The target is a 4-fold beta flower domain-containing protein. Its site consists mainly of a long C-terminal loop, together with a neighbouring loop and strand.

Target sequence: MLTFYDKNGKPIAYLDDDNESIFLYNGSPVAWLSDDTVYSYSGKVLGWFQDGWIRDLNGNCVFFSDNASGGPAKPAKQAKPARGAKSARPAKGARHARPAKSAKSVSWSILSNDSFFK

Starting nanobody sequence: EVQLVESGGRLVRTGGSLRLSCAASGFTVPILAMGWFRQAPGKEREVVAAIDMITGRTTHASFVKGRFTISRDNAKNTVYLQMNSLKPEDTAVYYCAAQARSPRDPGKTEDYWGQGTQVTVSS

In silico complex, binder last:
Amino acid sequence: MLTFYDKNGKPIAYLDDDNESIFLYNGSPVAWLSDDTVYSYSGKVLGWFQDGWIRDLNGNCVFFSDNASGGPAKPAKQAKPARGAKSARPAKGARHARPAKSAKSVSWSILSNDSFFK
Amino acid sequence: EVQLVESGGRLVRTGGSLRLSCAASGFTVPILAMGWFRQAPGKEREVVAAIDMITGRTTHASFVKGRFTISRDNAKNTVYLQMNSLKPEDTAVYYCAAQARSPRDPGKTEDYWGQGTQVTVSS
């Protein structure tokens, strides 16, 4: 399990032990990972998972994991809440075409908030 | 010269509505994202809502609870914040922000901030 933290160090979501499913801490399934691409369950491309960072489609850093490198300075991590019971994952929608990847940025995304996966 | 100009902040009563505007000008490169932040006295600046200016995707902080909506006018490099069901806790200076890629360093973005517009919600 790998936790994703926002720019204030707040735990927002986690990558499950299948290394694919992303859940909010309330147990809601919100995204899934295929290679370095983060998809919504409707198949929209939300961003990239590169160098331990969730990045937005413009390459800016949205969330960090413990493994994150090559981004902005990581703040102190806040305490993790208890994980809620997982809800059933929806069926995966057809993947939308991936846009061209933007250059990796060392800057925080202004999309770094708790509704990024929504 | 790059400028972000906020407008629309004023005094309103609890339960009221308000629309903030932010006009961006002077950018020589595409704006990647714009957003609204707020700062109350003695508190840290916090994100309220943001929009990816390339894709149109929006995000809203969870404390908004559906009361605020960011939108844009593609023709004018302008973003709006529609604020409904206002509470005294929403009293703050509201800042517009924009991100654009640095022309000198493609691995960096530059952040731009407006001067802020005061929103005051009375009980």

Residues are numbered sequentially along each chain, not by an antibody scheme. All structures and binding effects described here are computed predictions rather than measurements.

At the start, binder Ala33, Phe37, Ala50 and Gln99 surround target Ile110. CDR3 runs along target Val106 and Ser107, while CDR2 and the adjoining framework hydrogen-bond to target Asn113 through Phe116. Each step mutates the baseline, the best design so far.

## Step 1: P106K + G107S

If P106K + G107S is tested, it should come out ahead of the starting design. In CDR3, Pro106 has no stable contact, whereas lysine brushes target Ala103. Binder Ser107 keeps glycine's backbone pairing with target Val106 and adds a backbone hydrogen bond to target Ser105. Either mutation may help seat the loop, and both enter the baseline.

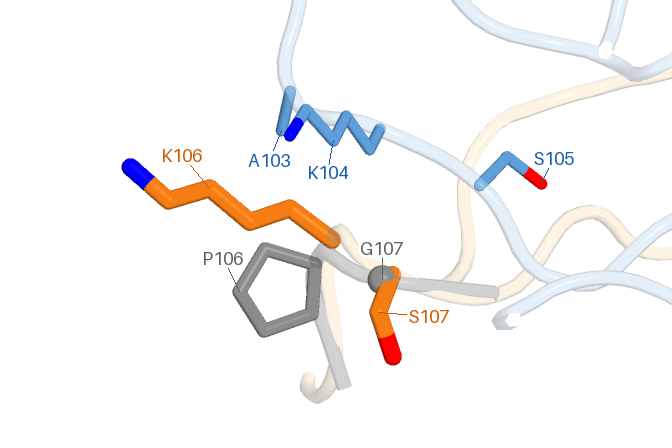
P106K + G107S near target Ala103, Lys104 and Ser105, with old side chains gray, new ones orange and target residues blue. The close-ups each come from a single predicted structure, whose polar contacts are dashed; only those that persist from model to model count as bonds in the text.

## Step 2: M53W + R101W

Consider M53W + R101W. Relative to the baseline, predicted affinity is greatly lowered. Binder position 53, in CDR2, makes no lasting contact with either side chain. In CDR3, Arg101 hydrogen-bonds to the backbone of target Asn58, while tryptophan instead rests against target Ser105. Binder Ser107 loses its bond to that serine, and gains at target Asn60 and Asn113 evidently do not compensate. Neither mutation can be blamed alone, and the baseline stands.

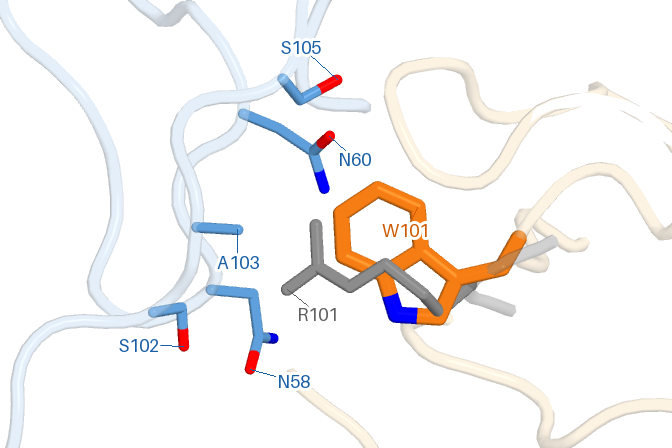
R101W near target Asn58, Ala103 and Ser105.

## Step 3: A50H + R101H

Following A50H + R101H, the binder is expected to bind far less tightly than the baseline. No reliable pose emerges, so the new contacts are unknown. Histidine may be too large and polar where CDR2 Ala50 meets target Ile110, or too short to replace Arg101's bond to target Asn58.

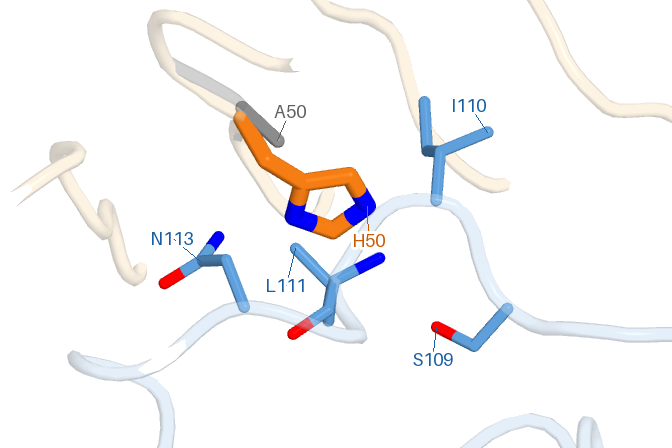
A50H, laid onto the baseline pose, near target Ile110 and Leu111.

## Step 4: G35P + R101H

If G35P + R101H is tested, it should fall far behind the baseline. The binder cannot be placed with confidence. Gly35 in CDR1 lightly touches target Ile110, and proline, which restricts the backbone and lacks an amide hydrogen, could distort this region. The arginine that bonds to target Asn58 is also removed.

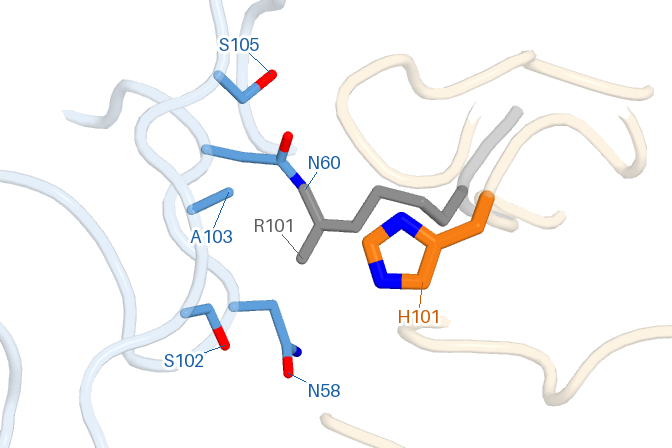
R101H, laid onto the baseline pose, near target Asn58, Asn60 and Ser105.

## Step 5: A50L + S107Y

Consider A50L + S107Y. Computed affinity drops far below the baseline's, and the pose is uncertain. Leucine retains the hydrophobic character of binder Ala50 but may not fit beside target Ile110. Binder Ser107 holds target Ser105 and Val106 through its backbone, so a tyrosine ring adds bulk without obviously helping those bonds.

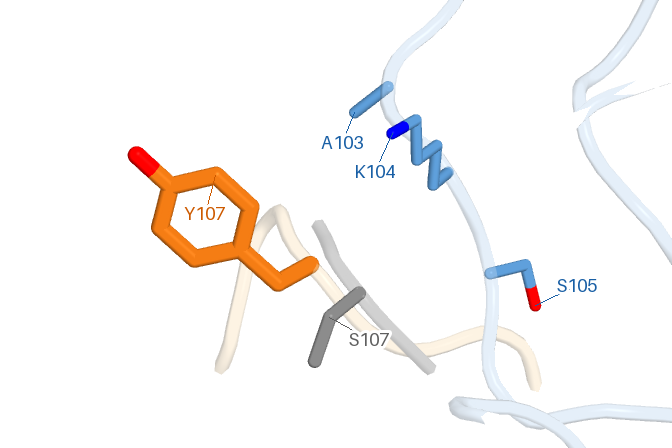
S107Y, laid onto the baseline pose, near target Ala103, Lys104 and Ser105.

## Step 6: A50F + T59Q

Following A50F + T59Q, binding is predicted to be much weaker than the baseline's, with no dependable pose. In CDR2, the longer glutamine may miss the hydrogen bond that Thr59 makes to target Asn113. Phenylalanine, like histidine and leucine, enlarges binder position 50. These results suggest limited room beside target Ile110, although each involves a second mutation.

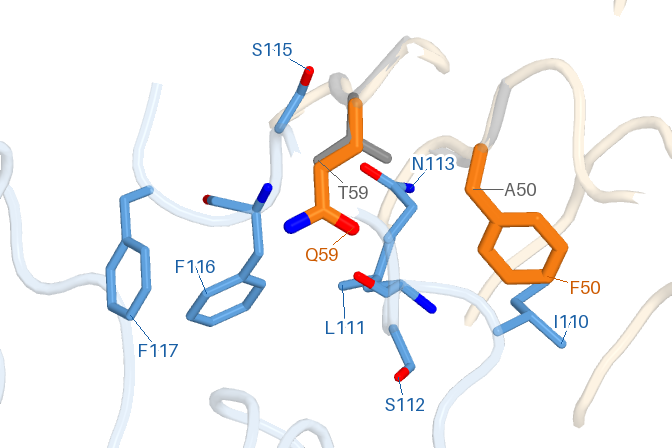
A50F + T59Q, laid onto the baseline pose, near target Ile110, Leu111 and Asn113.

## Step 7: Q99F + T109N

If Q99F + T109N is tested, it should trail the baseline by a wide margin. In CDR3, Gln99 lies against target Ser109 and Ile110 and hydrogen-bonds to the backbone of Trp108 and Ile110. A phenyl ring cannot supply those bonds. The pose is too uncertain to show whether binder position 109 keeps its backbone bond to target Ser107.

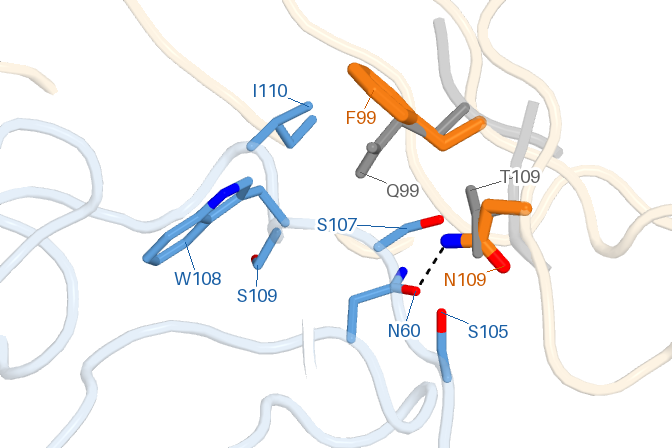
Q99F + T109N near target Asn60, Ser107, Trp108 and Ile110.

## Step 8: V29F + I54K

Consider V29F + I54K. Relative to the baseline, predicted affinity is essentially unchanged. CDR1 position 29 has no persistent contact before or after. In CDR2, Ile54 grazes target Asn58, and lysine extends this light contact to Leu57 and Ser102. Both positions seem peripheral. Although binder Leu32 gains a backbone hydrogen bond to target Asn58, the pair is not carried forward.

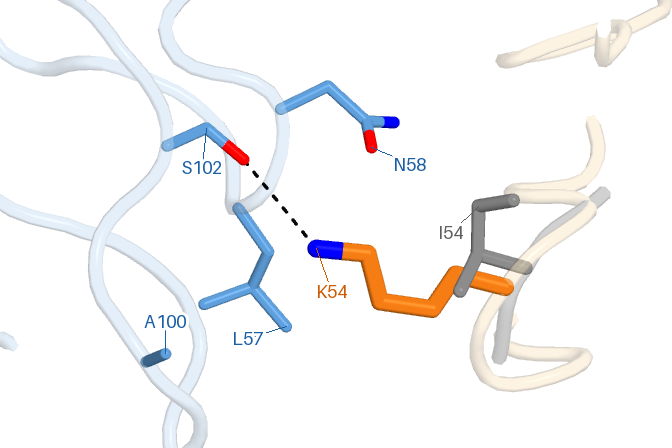
I54K near target Leu57, Asn58 and Ser102.

## Step 9: K106W + S107R

Following K106W + S107R, the binder is expected to hold the target far less tightly than the baseline does. Trp106 meets target Ala103 more fully than lysine, Arg107 keeps the backbone bonds to target Ser105 and Val106, and framework Val47 gains contact with target Asn113. These contacts do not explain the loss.

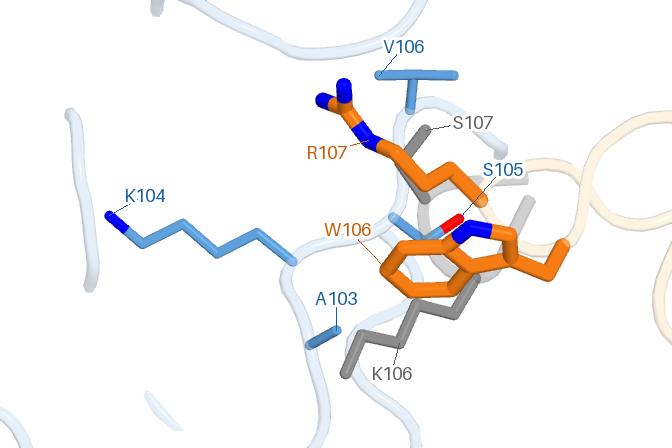
K106W + S107R beside target Ala103 through Val106.

## Step 10: L32N + R101S

If L32N + R101S is tested, it should come out behind the baseline. In CDR1, Asn32 sits against target Asn58 as leucine does. Binder Ser101, probably too short to reach, loses arginine's bond to that residue and finds no stable substitute. A new hydrogen bond from binder Thr109 to target Ser105 apparently does not cover the cost.

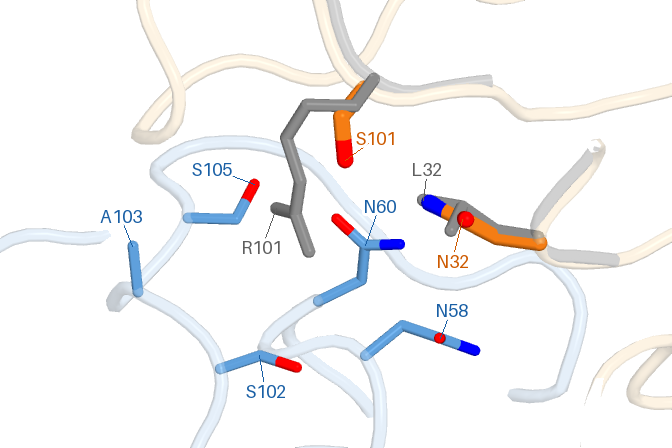
L32N + R101S near target Asn58, Asn60 and Ser105.

## Step 11: R101Y + K106P

Consider R101Y + K106P. Modelled affinity is sharply lowered from the baseline, and no trustworthy pose is found. The pair removes the arginine bonded to target Asn58 and the lysine grazing target Ala103. Proline is compatible with a defined interface in the starting design, so its return alone is an unlikely explanation.

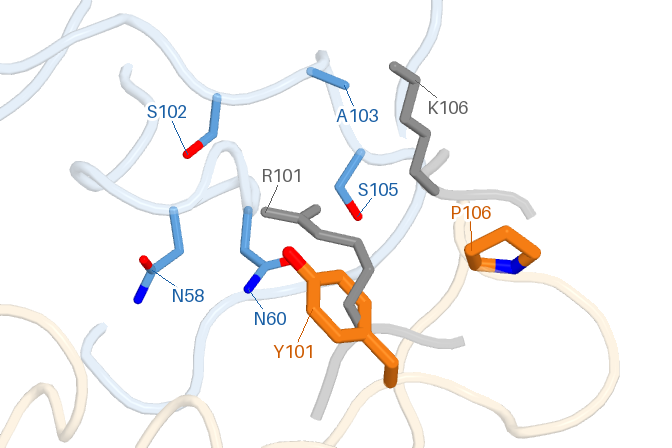
R101Y + K106P near target Asn58, Ala103 and Ser105.

## Step 12: I51W + D52Y

Following I51W + D52Y, predicted binding is far weaker than the baseline's. In the baseline CDR2, Ile51 just reaches target Leu111, and Asp52 skims target Leu57, Asn58 and Leu111. Two large aromatics could crowd this surface or reshape CDR2, but the variant's pose is too doubtful to tell.

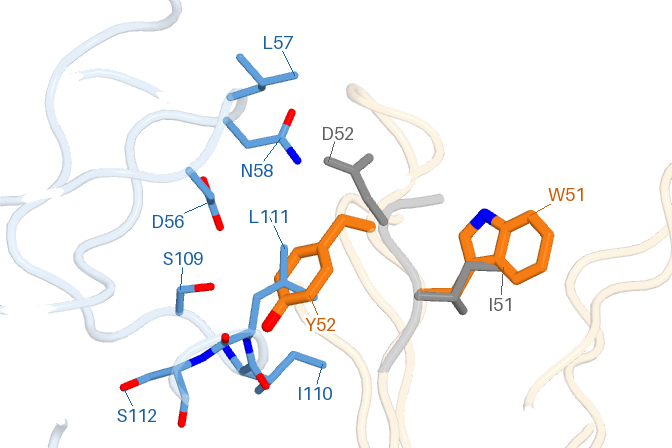
I51W + D52Y, laid onto the baseline pose, near target Leu57, Asn58 and Leu111.

## Step 13: K108Q + T109N

If K108Q + T109N is tested, it should rank below the baseline. In CDR3, Gln108 preserves lysine's packing against target Val106. Binder Asn109 keeps the backbone bond to target Ser107, packs against it and adds a hydrogen bond to target Asn60, while binder Val47 meets target Asn113. The added contacts leave the decline unexplained.

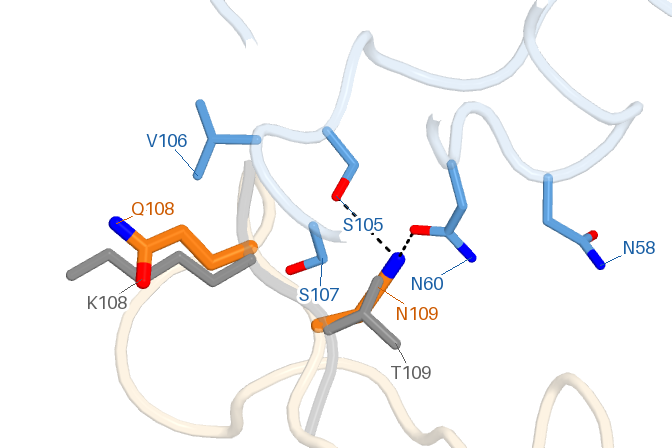
K108Q + T109N near target Asn60, Val106 and Ser107.

## Step 14: T59W + Q99L

Consider T59W + Q99L. Relative to the baseline, computed affinity is greatly lowered, and the binder adopts a different pose. Trp59 trades threonine's hydrogen bond to target Asn113 for contact with target Leu57. Leu99 lies against target Lys7, Trp108 and Ile110 but lacks glutamine's bonds to the target backbone. Those polar contacts may help set the binder's orientation.

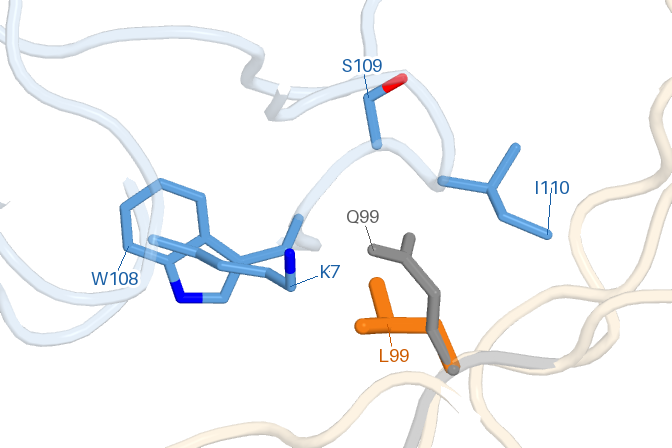
Q99L, with the baseline binder laid onto the new pose, near target Lys7, Trp108 and Ile110.

## Step 15: Q99N + K108N

Following Q99N + K108N, the binder is predicted to bind less tightly than the baseline. Asn99 keeps an amide but is one methylene shorter, and it bonds to target Asn60 instead of the Trp108 and Ile110 backbone. Reach therefore seems to matter. Binder Asn108 replaces packing against target Val106 with glancing contacts, and binder Ser107 loses its bond to target Ser105.

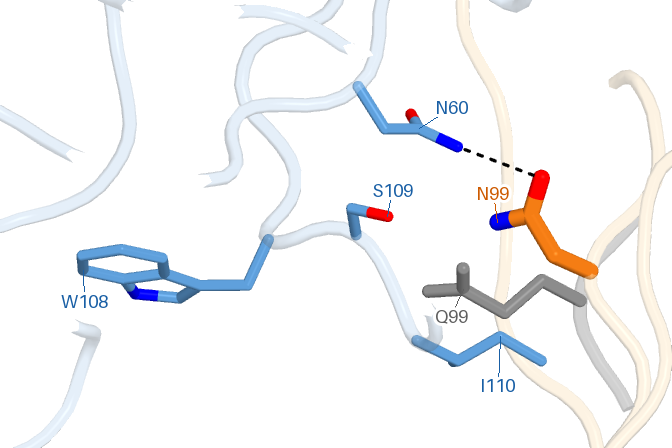
Q99N near target Asn60, Trp108 and Ile110.

## Step 16: L32I + R101L

If L32I + R101L is tested, it should come out far behind the baseline. Both original side chains engage target Asn58, Leu32 by packing and Arg101 by a hydrogen bond. Isoleucine branches differently, and leucine's side chain cannot donate that bond. Either could matter, but there is no reliable pose to inspect.

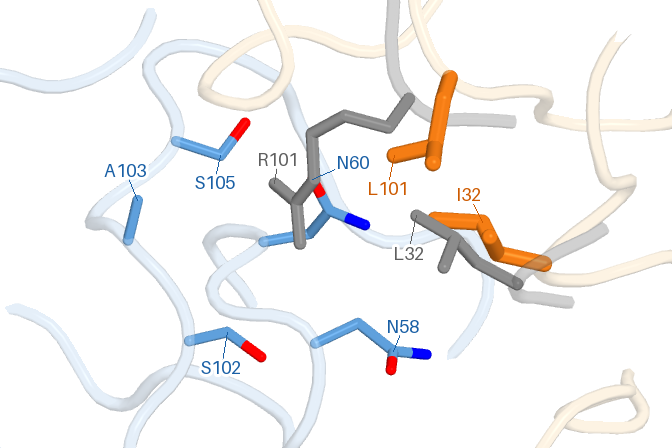
L32I + R101L near target Asn58, Asn60 and Ser105.

## Step 17: R101W + D111V

Consider R101W + D111V. Relative to the baseline, predicted affinity is greatly raised, and both mutations are kept. Trp101 gives up the bond to target Asn58 and lies against target Ala103 and Ser105. Also in CDR3, Asp111 has no stable contact, whereas valine joins the hydrophobic group around target Ile110.

Elsewhere, binder Leu32 gains a backbone bond to target Asn58, and binder Ala33 and Val47 meet target Leu111 and Asn113, respectively. Binder Ala50 loses its packing with target Ile110, and binder Ser107 its bond to target Ser105.

R101W also appears in the large loss of step 2, so its partner matters. D111V may help, M53W may harm, or both, since none of these mutations is tested alone.

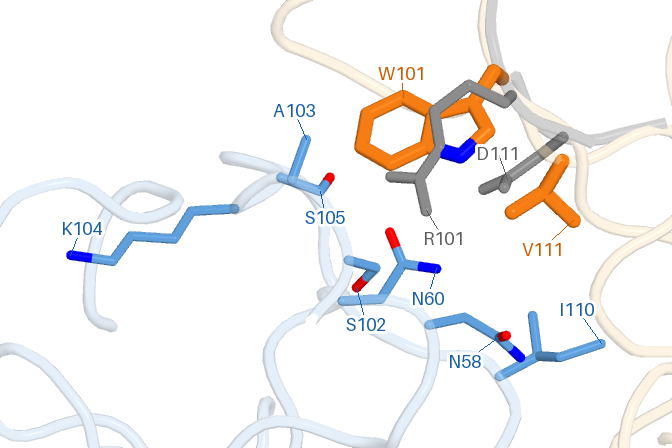
R101W + D111V near target Asn58, Ala103, Ser105 and Ile110.

## What the target wants

The best design carries R101W + P106K + G107S + D111V. It is predicted to bind far better than the starting design, with a confidently modelled interface.

Final sequence: EVQLVESGGRLVRTGGSLRLSCAASGFTVPILAMGWFRQAPGKEREVVAAIDMITGRTTHASFVKGRFTISRDNAKNTVYLQMNSLKPEDTAVYYCAAQAWSPRDKSKTEVYWGQGTQVTVSS

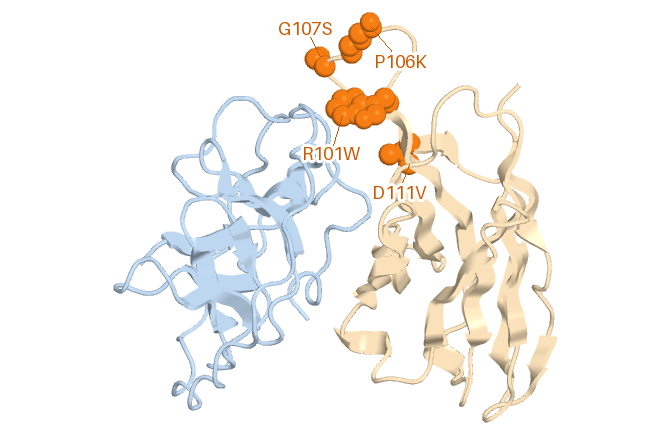
The final complex, with the target pale blue, the binder pale orange and side chains that differ from the start as orange spheres.

The predictions favor a close hydrophobic fit around target Ile110 and Leu111, supplied by binder Ala33, Phe37, Ala50 and Val111. Position 50 appears best kept small. Beside this cluster they favor glutamine at binder position 99, whose amide reaches the backbone of target Trp108 and Ile110.

Along the rest of the target loop, the favored design uses hydrogen bonds. Binder Ser107 and Thr109 hold target Val106 and Ser107 through the binder backbone, while binder Thr59, His60 and Ser62 engage target Asn113, Ser115 and Asp114. At binder position 101, arginine offers a bond to target Asn58, but the preferred combination is tryptophan against target Ala103 and Ser105 together with binder Val111.

Because every step pairs two mutations, advice on single positions remains an inference. The predictions disfavor added bulk at binder positions 50 to 52, 59 and 107, proline at 35, and shorter or nonpolar replacements for Gln99. They favor extending hydrophobic contact while preserving most of the hydrogen bonds along the target loop.